The target is the bromodomain of Rsc1, a subunit of the chromatin structure-remodeling complex of Schizosaccharomyces pombe. The site is a mostly helical surface with some adjoining loop, and the binder is a 124-residue nanobody.

Target sequence: KPLSSLEARAKVIMRQVRRYRDGSGRQLFAPFERLPDPRMFPEYYQAIEQPMALEVIQKKLSKHRYETIEQFVDDFNLMFDNAKSFNDPSSQVYRDADFLKNYLADVLRLE

Starting nanobody: EVQLVESGGGVVQPGRSLRLSCAASGFTFRLSEMHWVRQAPGKGLEWIGYILLLHNTNYNPSLKSLVTISRDDSTNTLYLQMNSLRAEDTAIYYCAKNDDDSFDEPPSGDFDYWGKGTLVTVSS

Computed backbone of the complex, before any changes:
């Protein structure tokens, strides 16, 4: 099924960030694929006002809920900012979120 | 229309190096994840590696020390550098990509677009 120009751009950006691997082959994006299980991590949902993960972004994209590329990027950044808000700055998840946020910015510049 | 055209294959002696090229058109190359795959005579497909934008690469662990993937976004060209070639590296080499707007994340080498391949023969 063909996608709009916005949706095609969003999917290209999403793929590049999602598939990034560091020198050891570790996929930094893995923790951001799905929302935490509310039964296992209820404290996350009390601390984070607007939960966001790739599964949510993909669903919004498939349902044509983004009017601008900026709205899509805002959700991506929200996802990383949530991780930086919830996790200790010394944690791997925090550092990976910080890295991927900068990587996203670099991807957008090549547009 | 997506087009991928490999070149640079030929007969080389063992221990030598060879660089393959893949000329790309019909899509925004600089934003695309690009792959190299090979198929030795009578064997299945063997994924070599991929390159993302900003030159981020990842390789098949068994080939990691033998190959380097690079790209030149100004000429829409993907490269595969192969060093210390062995007879077992004889194969048809393909560049490949998935549809950039696909939701699918394939775990294998089943790609949407393939070049026709270029033959590398490593022989004494």
């Amino acid at each position: 099924k063909p996608l709009s120009s916005l949706e095609a751009r969003a999917k290209v950006i999403m793929r590049q960030v999602r598939r990034y691997r560091d020198g050891s082959g570790r996929q930094l994006f893995a923790p951001f694929e799905r929302l935490p299980d509310p039964r296992m991590f209820p404290e996350y949902y009390q601390a984070i006002e607007q939960p966001m993960a790739l599964e949510v972004i993909q669903k919004k994209l498939s349902k044509h809920r983004y009017e601008t590329i900026e709205q899509f990027v805002d959700d991506f950044n929200l996802m990383f900012d949530n991780a930086k808000s919830f996790n200790d700055p010394s944690s791997q998840v925090y550092r990976d979120a910080d890295f991927l946020k900068n990587y996203l910015a670099d991807v957008l510049r090549l547009e | 229309e997506v087009q991928l055209v490999e070149s640079g294959g030929g007969v080389v002696q063992p221990g030598r190096s060879l660089r393959l090229s893949c000329a790309a058109s019909g899509f925004t190359f600089r934003l695309s994840e690009m792959h190299w795959v090979r198929q030795a005579p009578g064997k299945g497909l063997e994924w070599i590696g991929y390159i993302l934008l900003l030159h981020n690469t990842n390789y098949n662990p068994s080939l990691k020390s033998l190959v380097t993937i690079s790209r030149d976004d100004s000429t829409n060209t993907l490269y595969l550098q192969m060093n210390s070639l062995r007879a077992e590296d004889t194969a048809i080499y393909y560049c490949a990509k998935n549809d950039d707007d696909s939701f699918d994340e394939p775990p294998s080498g089943d790609f949407d677009y393939w070049g026709k391949g270029t033959l590398v023969t490593v022989s004494s």

On the target, one helical stretch supplies A8, K11, V12, R15, Q16, R18 and R19, followed by loop residues Y20 and R21. Another supplies Y103, D106, V107 and L110, with E111 just beyond. Numbering runs sequentially along each chain, with no antibody scheme. All structures here are computer models, and every effect on binding is predicted from them rather than measured. Each mutant is compared with the best design so far, which I call the working design.

With N58D in the nanobody's CDR2, the predicted interface is likely worse than that of the starting design. The mutation swaps a neutral amide for a similarly sized carboxylate. Neither version can be placed reliably on the target, so there are no contacts to explain the result, and N58 stays.

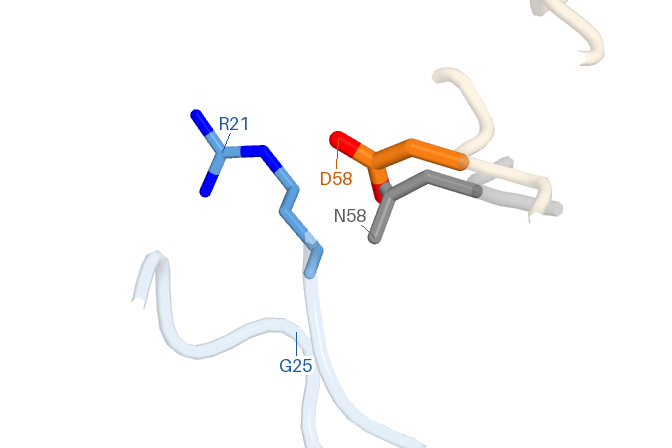
N58D near target R21 and G25, with the old side chain gray, the new one orange and target residues blue. Throughout, dashed lines are the polar contacts of just the one model drawn; the text counts only contacts that most of the models share.

The L53V mutant, also in CDR2, is predicted to bind the target better. The leucine version has no dependable placement, whereas V53 sits against target Q16 and L110 and hydrogen-bonds to Q16 through its backbone. Valine is still hydrophobic but shorter, which may let the loop settle between the two helical stretches. This becomes the working design.

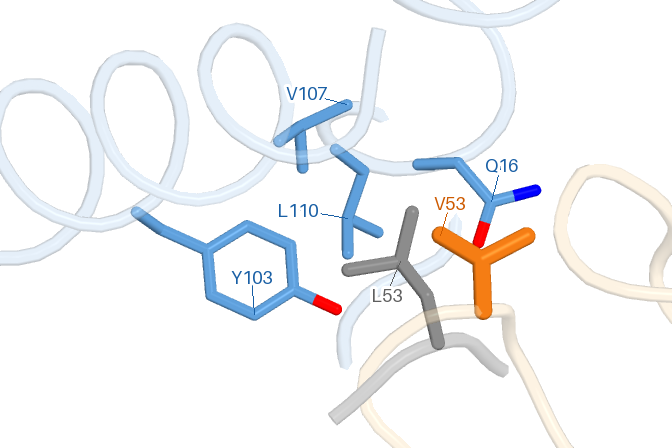
L53V with target Q16, Y103, V107 and L110.

If F103D is made in CDR3, the mutant is expected to roughly match the working design. The phenylalanine rests on target K11 and M14, and its backbone hydrogen-bonds to target R18. Aspartate trades all that for a salt bridge to K11. The exchange seems about even, and F103 remains.

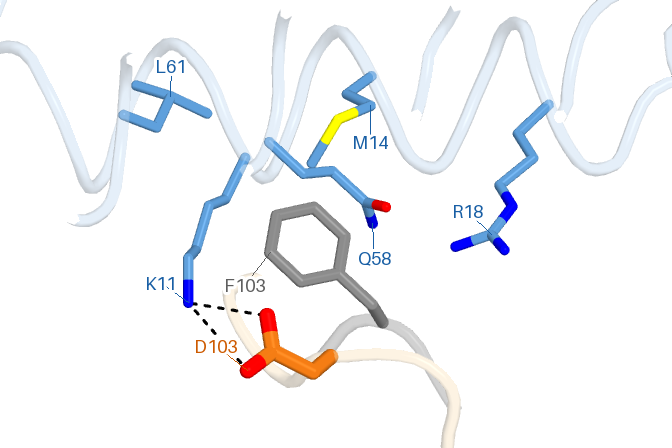
F103D with target K11, M14, R18, Q58 and L61.

For F103Y, the modelled interface is likely on a par with the working design's. Tyrosine keeps a ring against target K11 and M14, its hydroxyl finds no partner, and the backbone bond to target R18 disappears at no evident cost. The mutation is not kept.

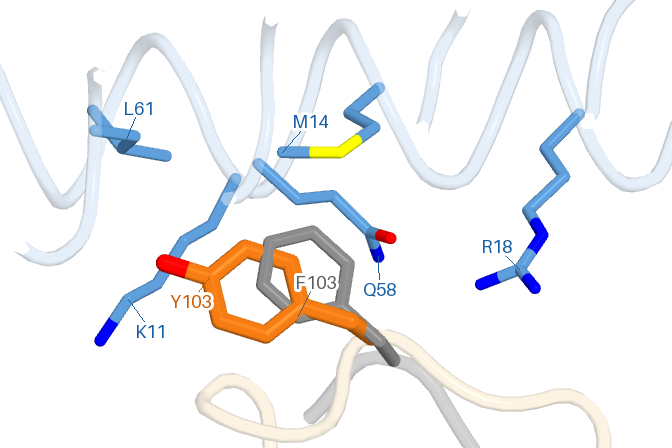
F103Y beside target K11, M14, R18, Q58 and L61.

N98Q, at the start of CDR3, is predicted to leave the nanobody far better able to bind. Asparagine makes no consistent contact with the target, while glutamine, one methylene longer, hydrogen-bonds to target R19. Further along the loop, binder D100 now lies against target V12, and binder E105 forms a salt bridge with target R18. Binder E33 stops packing against R19, and F103 loses its backbone bond to R18. The extra reach plausibly anchors CDR3 so that it fits the basic helix better. Q98 joins V53 in the working design.

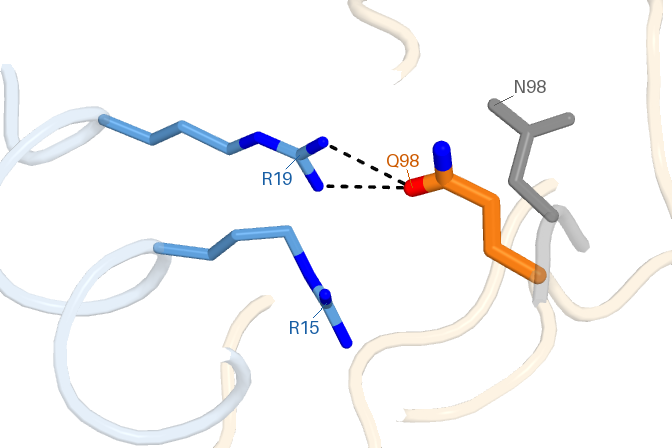
N98Q with target R15 and R19.

Make D101Q in CDR3, and the prediction is about a tie with the working design. Both residues contact target A8 and bond to target K11 through the backbone. Glutamine adds hydrogen bonds to target S5 and K11, but removing a negative charge beside a lysine may offset them. D101 stays.

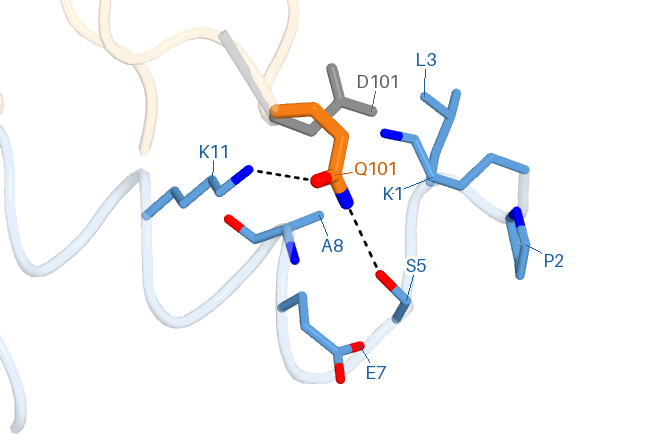
D101Q among target K1, P2, L3, S5, E7, A8 and K11.

The computed interface for L54K, in CDR2, is likely worse than the working design's. Leucine nestles among target Y103, D106, V107 and L110. Lysine keeps only D106, with which it forms a salt bridge. Nearby contacts shift too: binder L31 and S32 gain backbone bonds to target Q16, while binder E33 and N56 lose their hydrogen bonds to target Q16 and R21, respectively. An ion pair apparently cannot repay the loss of a largely hydrophobic patch, so L54 is retained.

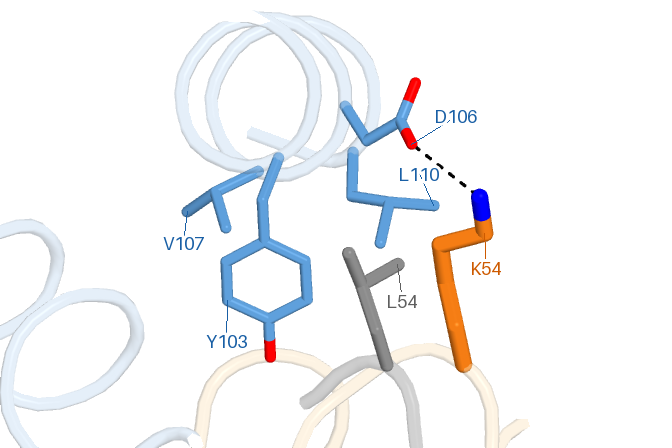
L54K with target Y103, D106, V107 and L110.

The E33Y mutant in CDR1 is predicted to be far less able to bind. Glutamate forms salt bridges with target R15 and R19 and a hydrogen bond with target Q16. Tyrosine lies against both arginines and hydrogen-bonds to R19, but it has no charge to offer, and binder Q98 loses its own bond to R19. The likely reading is that a bulky, neutral ring disrupts a polar network built around the carboxylate. E33 stays.

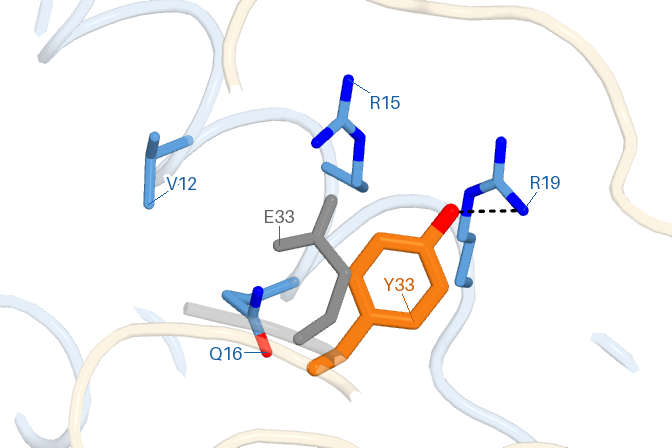
E33Y with target V12, R15, Q16 and R19.

If L52Y goes into CDR2, the working design is expected to remain the better binder by a wide margin. Leucine fits against target Q16 and R19, whereas the tyrosine mutant cannot be positioned on the target with any certainty. The ring may be too large for the space, though there are no new contacts to confirm that. L52 is kept.

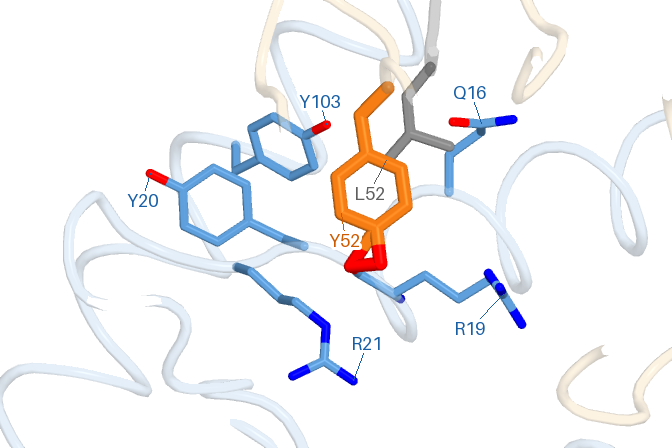
L52Y near target Q16, R19, Y20, R21 and Y103.

With V53L, which restores the starting residue, the predicted interface is likely far worse. Both side chains touch target Q16 and L110, and the backbone bond to Q16 persists, so local contacts don't explain the gap. Elsewhere, binder E33 and L52 lose contacts with Q16, and binder Y50 stops packing against target R19. New bonds form from binder K64, D99 and E105 to target G23, R15 and R21, respectively. I infer that the longer side chain nudges the nanobody into a poorer fit. V53 stays.

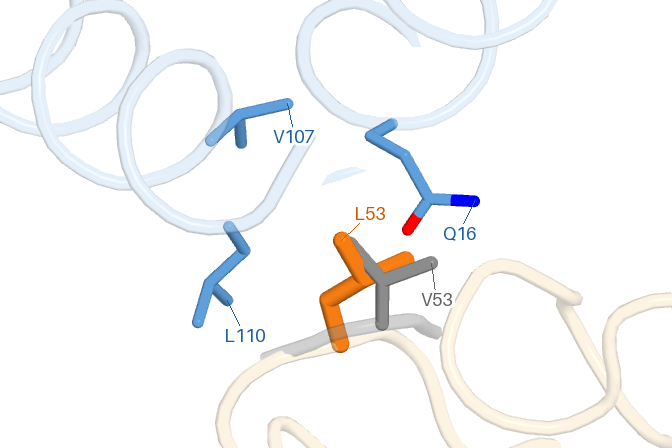
V53L with target Q16, V107 and L110.

The F103L mutant is predicted to bind about as well as the working design. Leucine holds on to target K11 but loses the ring's contact with target M14. That suggests neither an aromatic ring nor the M14 contact matters much here, and the mutation is set aside.

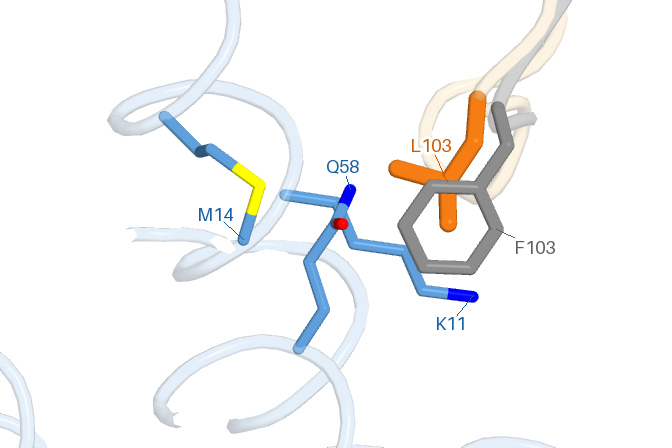
F103L with target K11, M14 and Q58.

Put N56M into CDR2, and the working design is expected to bind far better than the mutant. Asparagine rests on target Y20 and hydrogen-bonds to the backbone of target R21. Methionine keeps Y20 and reaches target Y103, but gives up that bond. Despite some new contacts elsewhere, binder E33 loses its bond to target Q16, binder L54 comes off target V107, and binder D100 comes off target V12. The small amide probably helps hold the loop in register, and N56 remains.

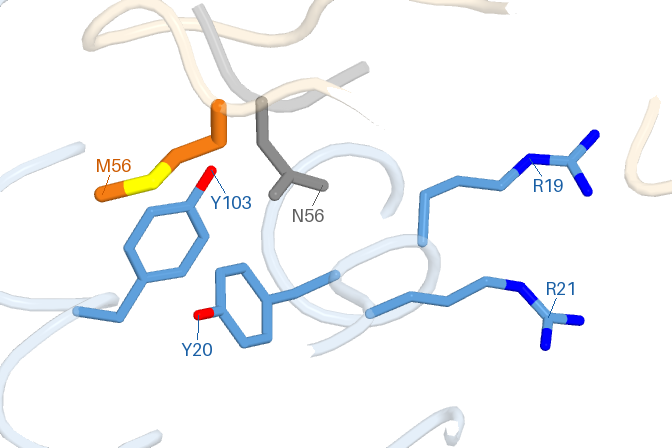
N56M with target R19, Y20, R21 and Y103.

For F103D, now made with Q98 present, the modelled interface is likely better than the working design's. Once more, packing against target K11 and M14 gives way to a salt bridge with K11. The same mutation was neutral earlier, and N98Q is the only difference between the two backgrounds. Perhaps an anchored CDR3 gets more from the charge pair, although the contacts don't settle why. D103 is carried forward with V53 and Q98.

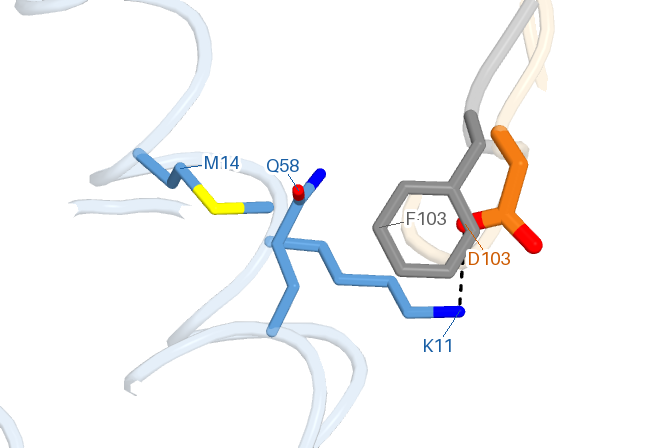
F103D beside target K11, M14 and Q58.

P106E in CDR3 is predicted to leave binding about where it is. Proline only grazes target R19, and glutamate merely brushes target R19, R21 and Q27. Its neighbor E105 gains packing against target R18, but loses its salt bridge to R19 and ends up near the binder's own E33, which stops packing against target R15. Any benefit from more negative charge may be cancelled by crowding the acids together. P106 stays.

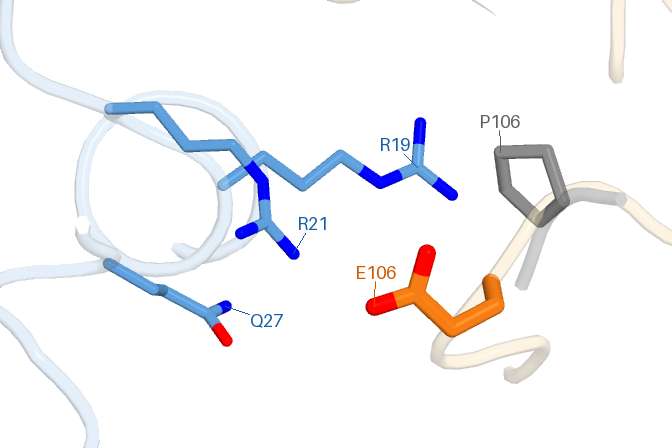
P106E with target R19, R21 and Q27.

If R30L is made in CDR1, the working design is expected to be matched. Arginine hydrogen-bonds to the backbone of target L110, while leucine makes only glancing contact with that residue. A bond at the rim of the site, where water can compete, is probably worth little. R30 is left in place.

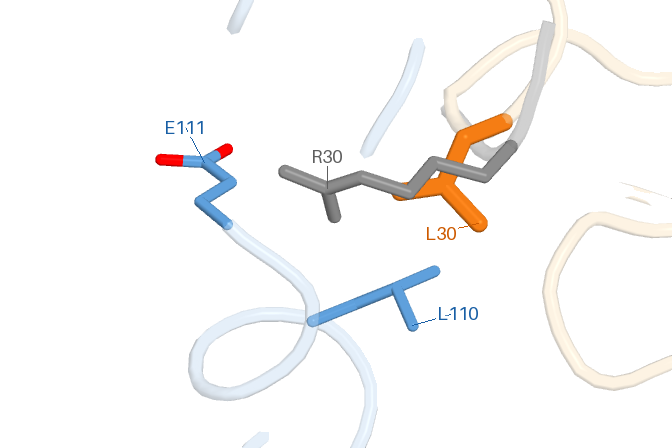
R30L with target L110 and E111.

The computed interface for R30T is likely about equal to the working design's. Threonine also drops the bond to the target's L110 backbone and hardly reaches the residue. A small polar side chain and a hydrophobic one thus fare alike, which suggests a tolerant position. The working design is unchanged.

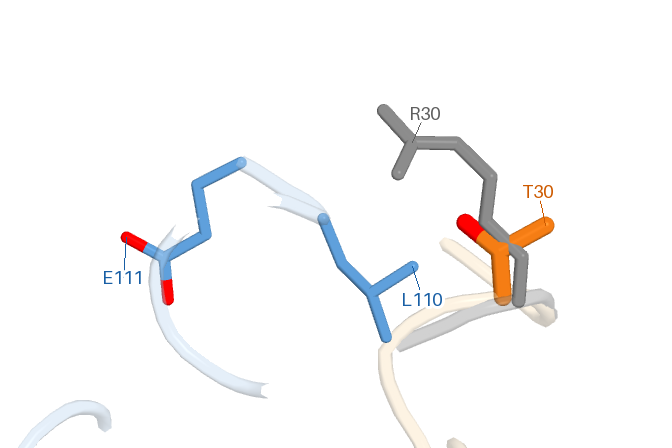
R30T beside target L110 and E111.

The N56E mutant is predicted to be less able to bind. Like methionine, glutamate contacts target Y20 and Y103 but lacks asparagine's hydrogen bond to the backbone of target R21. Binder E33 also loses its packing against target R15. The new acid forms no salt bridge despite the nearby arginines, so length and hydrogen-bond geometry seem to count for more than charge here. N56 is kept.

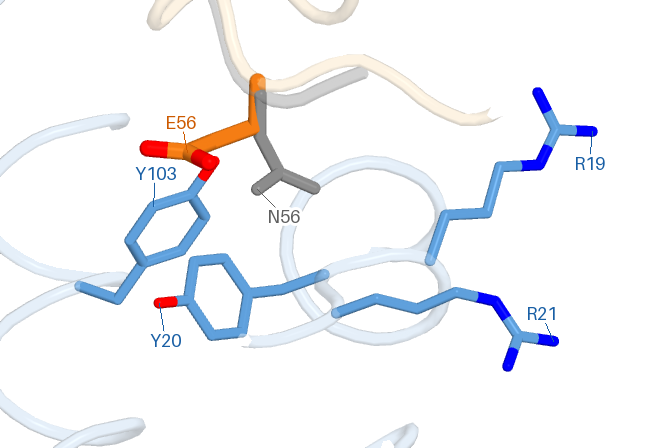
N56E with target R19, Y20, R21 and Y103.

If N56M is made with D103 present, the working design is expected to stay far ahead. Methionine again gains target Y103 at the expense of the bond to the target's R21 backbone. Binder L31, E33 and V53 pick up contacts, but E33 loses its bond to target Q16, Y50 its packing against target R19, and L54 its contact with target V107. Seeing this in both backgrounds strengthens the inference that extra hydrophobic contact cannot replace the asparagine's bond. The mutation is dropped.

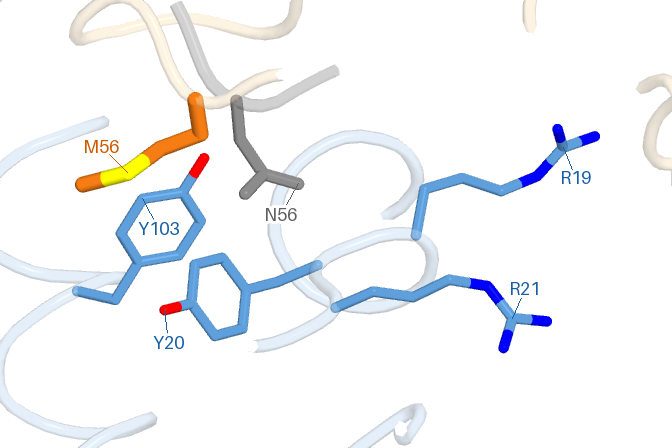
N56M beside target R19, Y20, R21 and Y103.

The best design of the series carries L53V, N98Q and F103D. It is predicted to bind far better than the starting nanobody, and its interface is modelled with confidence.

Final nanobody: EVQLVESGGGVVQPGRSLRLSCAASGFTFRLSEMHWVRQAPGKGLEWIGYILVLHNTNYNPSLKSLVTISRDDSTNTLYLQMNSLRAEDTAIYYCAKQDDDSDDEPPSGDFDYWGKGTLVTVSS

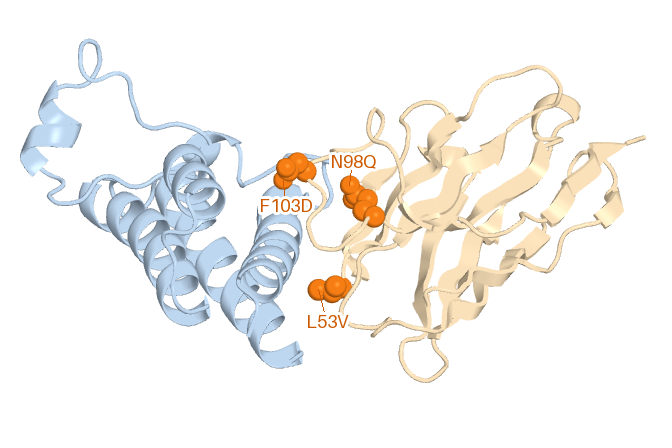
The whole final complex, with the target pale blue, the binder pale orange and side chains that differ from the start as orange spheres.

Against this target, the predictions favor well-placed acids and hydrogen bonds along the basic helix. Binder E33 pairs with target R15 and R19, and position 98 does best with an amide long enough to reach R19. Binder E105 pairs with target R18 and R19 and, with Q98 present, an aspartate at binder position 103 is favored opposite target K11. The CDR3 backbone adds hydrogen bonds to target K11, R15 and R19.

In CDR2, they favor closely fitted side chains: leucine at 52 against target Q16 and R19, compact valine at 53 against target Q16 and L110, leucine at 54 on the patch around target V107, and asparagine at 56 bonding to the target's R21 backbone. Binder positions 30, 101 and 106 tolerate the substitutions tried.

What the predictions say to avoid on the binder is tyrosine at 33 or 52, the longer leucine at 53, lysine at 54, and longer replacements at 56 that give up its hydrogen bond. Negative charge alone is no recipe either, since acids at 56 and 58 are predicted to weaken binding and one at 106 adds nothing. An added acid is favored only where it has a definite basic partner on the target.